# Variants of a minibinder against GldH

The target was the gliding motility protein GldH from Bacteroidota.

Target sequence: MVNIKKKTLFGLIIVIISLSACNNRAVYSDYTEIPSAVWAKDRFFSFNVEIDDVEALYEIDLLIRNNDMFPRQNLWLSAVQEHNGLQIKVDTVNVFLLDEQGKWRGKGLGTGYDNYFIWQQRVKFPAKGNYVFRFGHLMRIDVLEGIERIGIEVIKEKQY

Starting binder sequence: SRKKLYIDVPKDEDGPAMLLTIEVVNEGDIRTVNIIVKAEDKPEPYLIVITSPNDPDDLRRLVIEHLGELLPQEILEYVIKVVVLE

Predicted starting complex, target first:
């Protein structure tokens, strides 16, 4: 009787793992809503990414949704990367939310515009485990309006 | 025609934080580019005015001449594209 239950539980675990693997090469894809699209200068948003394959190369994309209240052509971000509680990298990232013709680059129906920016390519993580990505804004505006979402997508690159 | 842009440039090791307000005005064959630079380390903003025939190469040269040492390369290239675009 115990053997039948063990086989059934093992099959369920395999199915769960298989469902997680259906997301192609993406190992992480998430965003957070910025309440009321109001982003205080000291407010950071964090994303916990688990890396299991350190031999692979990765692409890291930024996910940003803005609305018509965004007051500039560009958005400056502080991107802080941590591993094992240690800050390992701090980047300053610029993205343009308007094109050269003054139109929103983002796609969407209604008043929200979804942007995908390739931030980093061919990234190799030095160790397995949890990496924390934290984002704050560096605009000359203490309380930034018009950013509704921020997130990242971490994608394992195709190997040749 | 007339278009107006607001570009934020954060402080870094090369200089102070700045806000650029850029206005491009087309009147016939003449393009005027008004650039107000509001830098955090200066009490007064200053104005750069570029007036030229609508010639992309001349406009690019003049933008680089006035802003090339003030702006990060990414920002400079964006500004040039805006200024020369019809």
């Amino acid at each position: 009787m115990v053997n039948i239950k063990k086989k059934t539980l093992f099959g369920l675990i395999i199915v769960i793992i298989s469902l997680s693997a259906c997301n192609n090469r993406a190992v992480y894809s998430d965003y957070t809503e910025i309440p009321s699209a109001v982003w205080a200068k000291d407010r950071f948003f964090s994303f916990n990414v688990e890396i299991d394959d350190v031999e692979a190369l990765y692409e890291i994309d930024l996910l940003i949704r803005n609305n018509d209240m965004f007051p500039r052509q560009n958005l400056w971000l502080s991107a802080v990367q941590e591993h094992n509680g240690l800050q390992i990298k701090v980047d300053t990232v610029n993205v343009f939310l308007l094109d050269e013709q003054g139109k929103w680059r983002g796609k969407g129906l209604g008043t929200g515009y979804d942007n995908y920016f390739i931030w980093q390519q061919r990234v190799k993580f030095p160790a397995k485990g949890n990496y924390v990505f934290r984002f704050g804004h560096l605009m000359r505006i203490d309380v930034l309006e018009g950013i509704e979402r921020i997130g990242i997508e971490v994608i394992k690159e195709k190997q040749y | 025609s007339r278009k107006k842009l607001y570009i934020d440039v954060p402080k870094d090791e090369d200089g102070p934080a700045m806000l650029l307000t850029i206005e491009v005005v087309n009147e016939g064959d003449i393009r005027t580019v008004n650039i107000i630079v509001k830098a955090e380390d200066k009490p007064e903003p200053y104005l750069i005015v570029i007036t030229s025939p609508n010639d992309p190469d001349d406009l690019r040269r003049l933008v680089i001449e006035h802003l090339g040492e003030l702006l990060p390369q990414e920002i400079l290239e964006y500004v040039i594209k805006v200024v020369v675009l019809e």

All structures and binding outcomes described here were computational predictions, not measurements.

## 1. Tyr6→Asp + Ile7→Asn

The binder edits Tyr6→Asp + Ile7→Asn were assessed, and the predicted verdict was a loss against the starting design. In the binder's first strand, Tyr6 had rested against target Arg72 and shared a backbone hydrogen bond with target Gln73, which Ile7 also touched. With two small polar replacements, the binder could not be placed reliably, and neither edit could be blamed separately.

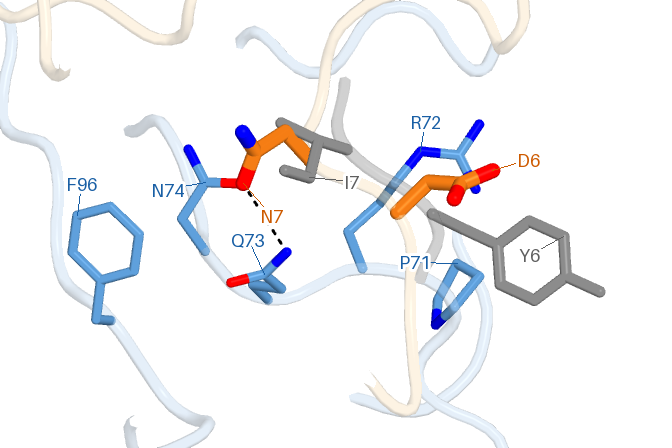
Tyr6→Asp + Ile7→Asn, with old side chains in gray, new ones in orange, and target Pro71, Arg72, Gln73, Asn74 and Phe96 in blue. Each close-up shows one of several predicted models, with close polar atoms joined by dashes; some don't hold up in repeat predictions, and the text doesn't count them.

## 2. Leu5→Thr

With Leu5→Thr, the running best was predicted to be roughly matched, and it stayed in place. Threonine preserved this first-strand position's contact with target Gln73, although binder Ile7 lost its own contact with that residue.

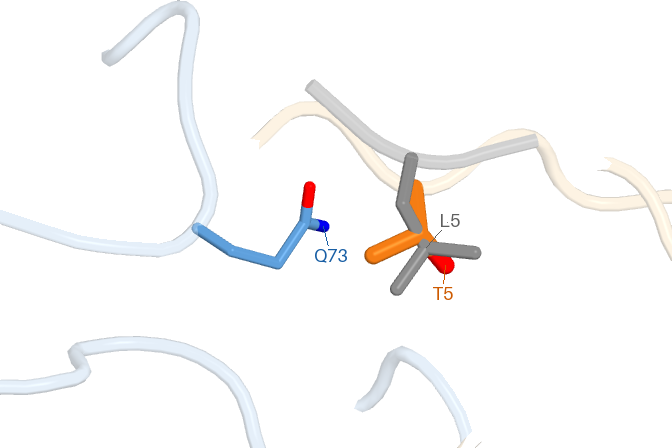
Leu5→Thr beside target Gln73.

## 3. Ile7→Ser

The Ile7→Ser design was entered as an impaired binder in the predictions. Isoleucine had lain against target Gln73, whereas serine left the complex without a dependable arrangement. This suggested that position 7 needed nonpolar bulk, either to meet the target or to steady the strand.

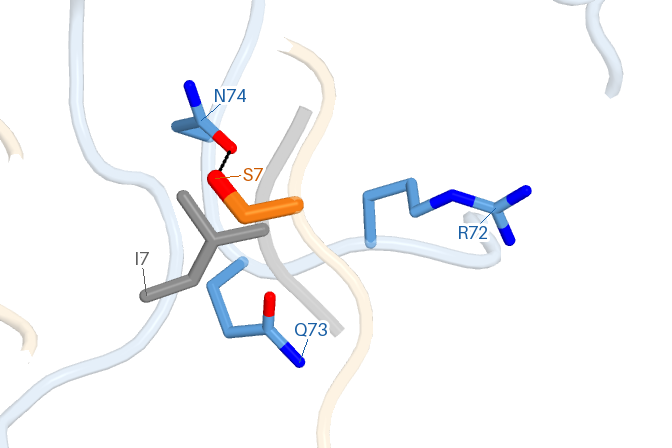
Ile7→Ser with target Arg72, Gln73 and Asn74.

## 4. Glu74→Leu + Ile75→Ala

The modelled grip of the Glu74→Leu + Ile75→Ala design was looser than that of the running best. In the binder's second helix, Glu74 had hydrogen-bonded to target Asn94 and touched Phe96, while Ile75 had leaned on target Trp76 and Phe96. No trustworthy placement emerged. Losing a polar partner, reducing the cover over two aromatic rings, or both could have been responsible.

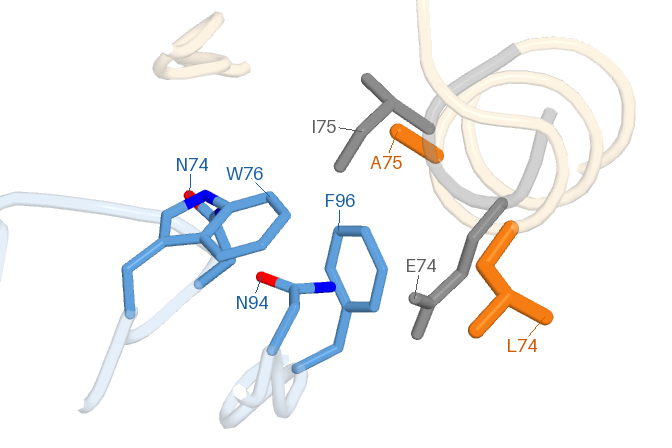
Glu74→Leu + Ile75→Ala laid onto the earlier design's pose, with target Asn74, Trp76, Asn94 and Phe96.

## 5. Ala17→Leu + Tyr78→Phe

Assessment of Ala17→Leu + Tyr78→Phe returned a predicted loss. Binder Ala17, in a loop, had touched target Arg140. Binder Tyr78, in the second helix, had nestled among target Gln73, Phe96, Asp99 and Glu100, hydrogen-bonding to the backbone of Leu98 and Asp99. The variant's position on the target was uncertain. Phenylalanine lacked the hydroxyl for those bonds and leucine may have crowded Arg140, but the effects were not separated.

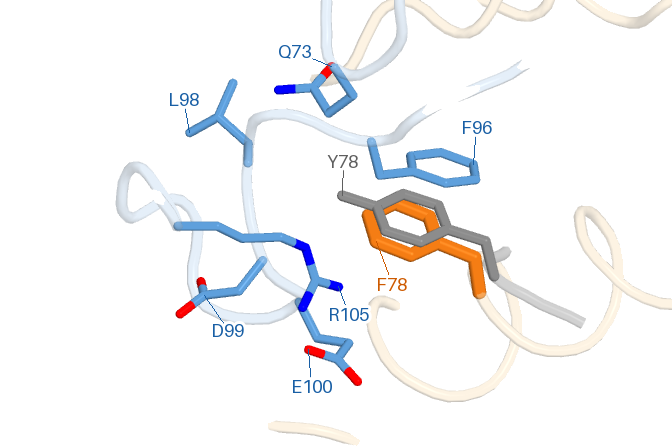
Tyr78→Phe with target Gln73, Phe96, Leu98, Asp99, Glu100 and Arg105.

## 6. Lys38→Asp

With Lys38→Asp, the running best was predicted to be outperformed by a wide margin. Lys38, in the binder's third strand, had made no lasting target contact. Aspartate formed a salt bridge with target Arg140 and hydrogen-bonded to it through its own backbone. The charge reversal plausibly turned repulsion near the arginine into attraction. This design became the running best.

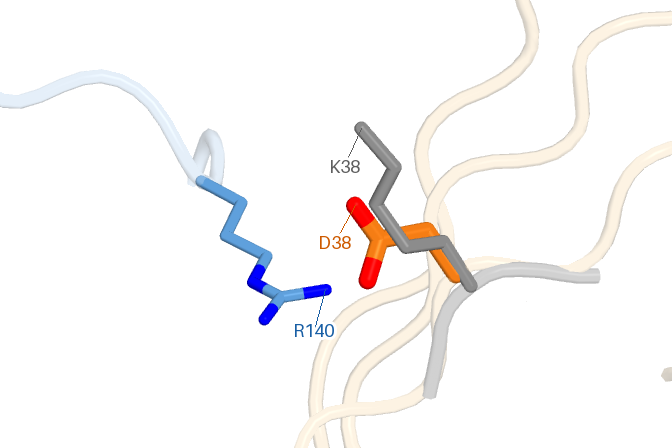
Lys38→Asp beside target Arg140.

## 7. Asp8→Ile

The entry for Asp8→Ile was a severely impaired binder, as computed. From the first strand, binder Asp8 had hydrogen-bonded through its backbone to target Asn74 and Trp76, contacted Met139 and Arg140, and bonded through its side chain to the Arg140 backbone. The isoleucine variant found no convincing binding mode. Its branched, nonpolar side chain could not make that last bond and may have disturbed the others.

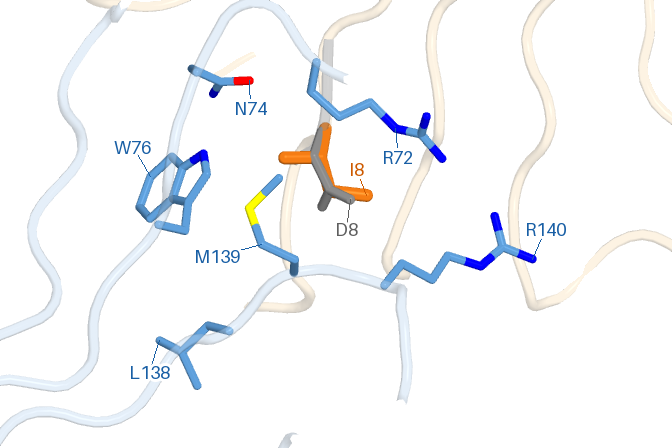
Asp8→Ile with target Arg72, Asn74, Trp76, Leu138, Met139 and Arg140.

## 8. Leu19→Phe + Asp38→Thr

The predicted hold of Leu19→Phe + Asp38→Thr on the target was far looser than before. In the binder's second strand, phenylalanine met target Arg72 as leucine had. Thr38, however, only grazed target Arg140, giving up the salt bridge and hydrogen bond, and binder Asp8 no longer packed against that arginine. The missing charge was the likelier cause, though a cost from Phe19 was not excluded.

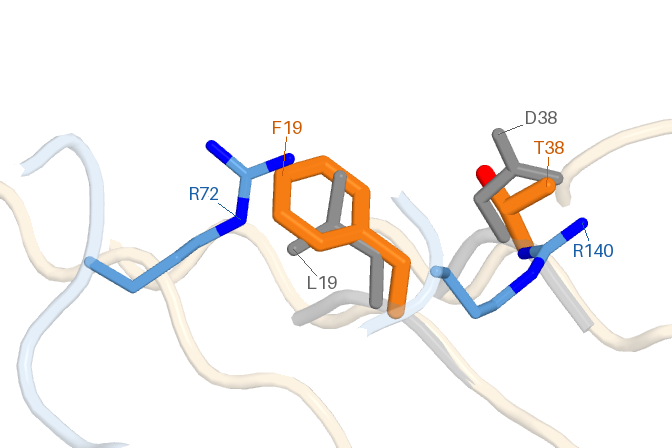
Leu19→Phe + Asp38→Thr with target Arg72 and Arg140.

## 9. Pro10→Ala

Pro10→Ala was evaluated as a predicted gain and was carried forward. Both proline and alanine at this binder loop position lay against target Trp76, so the contacts did not explain the difference. Release from the proline ring may have let the loop settle more comfortably.

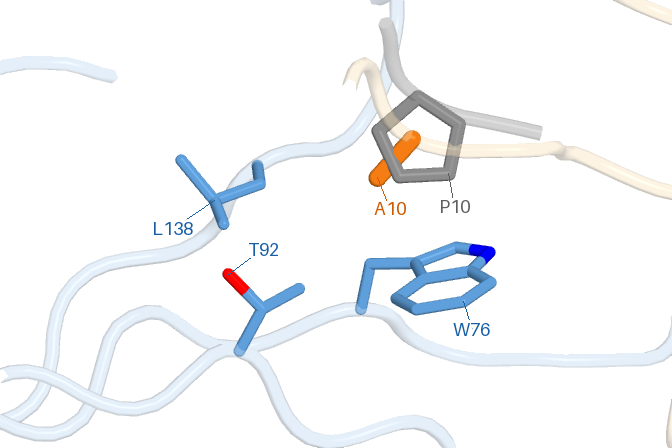
Pro10→Ala with target Trp76, Thr92 and Leu138.

## 10. Glu40→Tyr + Tyr78→Arg

Set against Glu40→Tyr + Tyr78→Arg, the running best was expected to remain much the better binder. Binder Glu40, in a loop, had only brushed target Arg140, whereas Tyr78 had held its broad set of contacts, now including a hydrogen bond to target Gln73. The variant could not be positioned with confidence. A flexible, charged arginine was probably a poor substitute for the aromatic ring, though removing an acid near Arg140 may also have mattered.

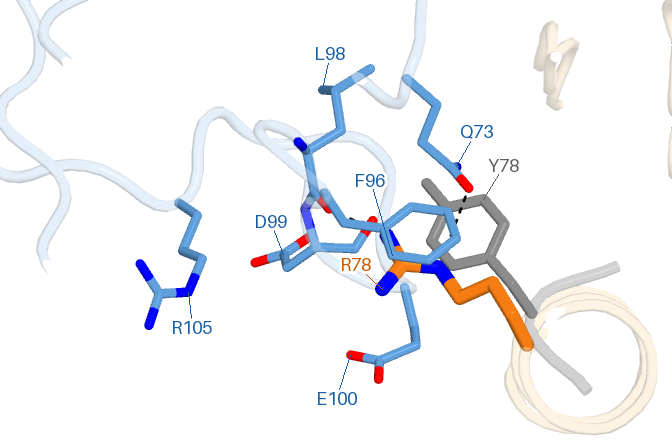
Tyr78→Arg with target Gln73, Phe96, Leu98, Asp99, Glu100 and Arg105.

## 11. Leu19→Trp + Glu74→Leu

The Leu19→Trp + Glu74→Leu design was entered with a prediction of greatly impaired binding. Binder Trp19 contacted target Arg140 instead of Arg72. Binder Leu74 made no persistent contact, forfeiting glutamate's hydrogen bond to target Asn94 and its contact with Phe96. Either the bulky indole near Arg140 or the lost helix contacts could have accounted for the result.

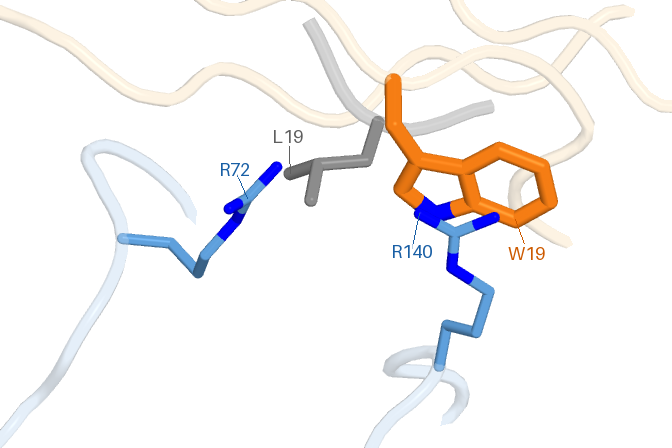
Leu19→Trp with target Arg72 and Arg140.

## 12. Tyr6→Glu + Pro43→Asp

The computed grip of Tyr6→Glu + Pro43→Asp was looser than that of the running best. Binder Glu6 kept the backbone bond to target Gln73 and replaced tyrosine's packing against Arg72 with a salt bridge. Binder position 43 had no stable target contact before or after. The new charge pair may have been worth little, or losing proline may have unsettled the loop around position 43.

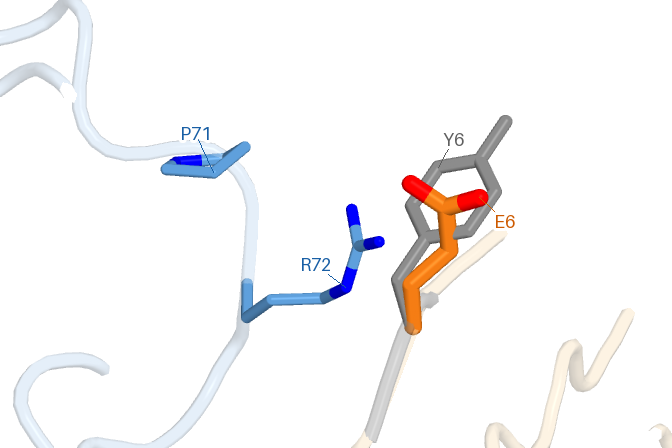
Tyr6→Glu with target Pro71 and Arg72.

## 13. Leu5→Phe + Glu40→Asp

Leu5→Phe + Glu40→Asp was assessed, and the predicted verdict was a gain. Binder Phe5 retained the contact with target Gln73, while Asp40 formed a salt bridge with target Arg140, which glutamate had scarcely reached. The shorter side chain apparently positioned its carboxylate better, although neither edit was tested alone. Both were carried forward.

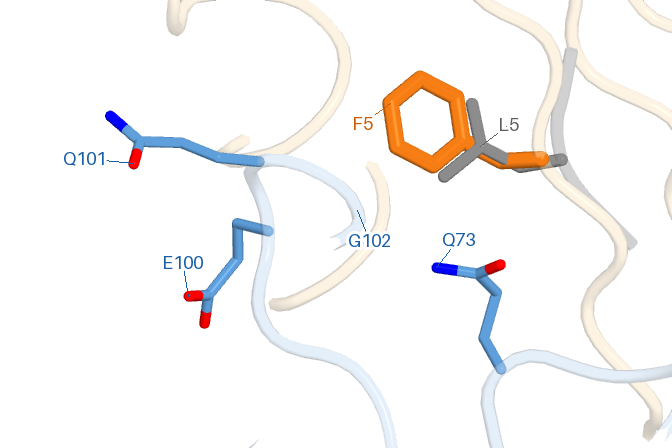
Leu5→Phe with target Gln73, Glu100, Gln101 and Gly102.

## 14. Tyr6→Leu

With Tyr6→Leu, the running best was about equalled in modelled binding, and the edit was not kept. Like tyrosine, leucine rested against target Arg72 and maintained the backbone bond to Gln73. An aromatic ring therefore seemed dispensable at binder position 6.

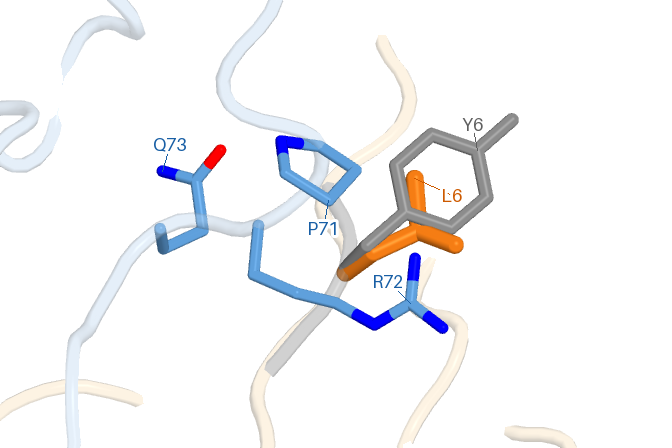
Tyr6→Leu with target Pro71, Arg72 and Gln73.

## 15. Tyr6→Gln + Glu86→Asn

The entry for Tyr6→Gln + Glu86→Asn was a predicted improvement, and it became the running best. Binder Gln6 kept the backbone bond to target Gln73 but no longer touched Arg72. At the binder's C-terminus, where glutamate had made no regular contact, Asn86 hydrogen-bonded to the backbone of target Glu100. Binder Phe5 also gained contact with target Gln101. Replacing an acid with a hydrogen-bond donor near Glu100 plausibly helped, but the credit could not be divided between the edits.

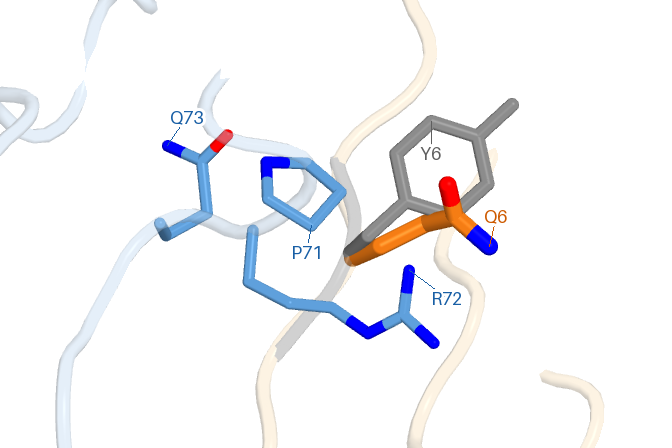
Tyr6→Gln with target Pro71, Arg72 and Gln73.

## 16. Glu74→Gln

The predicted grip of the Glu74→Gln design was neither clearly tighter nor looser than before. Binder Gln74 preserved the hydrogen bond to target Asn94 and the contacts with Asn94 and Phe96, and added a bond to the Asn94 backbone. The position appeared not to require a negative charge. The edit was not carried forward.

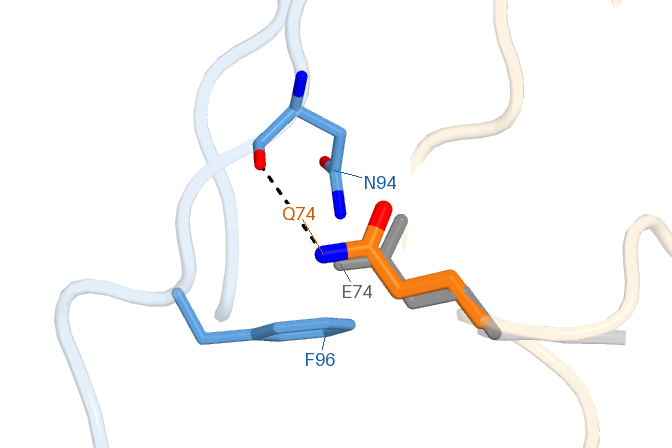
Glu74→Gln with target Asn94 and Phe96.

## The best design and what the predictions favored

Design 15 was the best overall and was predicted to bind far better than the starting design, with a confidently modelled interface. It carried Leu5→Phe + Tyr6→Gln + Pro10→Ala + Lys38→Asp + Glu40→Asp + Glu86→Asn.

Final binder sequence: SRKKFQIDVAKDEDGPAMLLTIEVVNEGDIRTVNIIVDADDKPEPYLIVITSPNDPDDLRRLVIEHLGELLPQEILEYVIKVVVLN

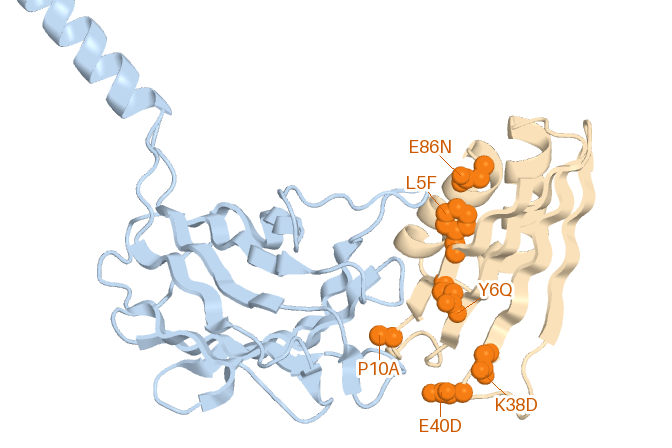
The whole final complex, with the target in pale blue, the binder in pale orange, and side chains that differ from the start as orange spheres.

The predictions favored short acidic side chains around target Arg140: binder Asp8 bonding to its backbone, and Asp38 and Asp40 pairing with its charge. Along the binder's first strand, they favored keeping nonpolar Ile7 against target Gln73, followed by alanine rather than proline at loop position 10, against target Trp76. Binder positions 5 and 6 were more permissive, with the backbone bond from position 6 to target Gln73 common to every tolerated residue.

In the binder's second helix, the preferred designs retained Tyr78 for both its ring and its hydroxyl, Ile75 against target Trp76 and Phe96, and glutamate or glutamine at position 74 to bond with target Asn94. A neutral amide at binder position 86 appeared to suit the target's Glu100 loop.

The clearest things to avoid in the binder were lysine at position 38, isoleucine at 8 and a small polar residue at 7. Threonine at 38, aromatic residues at 19, leucine at 74, acids at 6 and replacements for Tyr78 also accompanied weaker predicted binding, but only in paired edits, so their individual costs remained uncertain.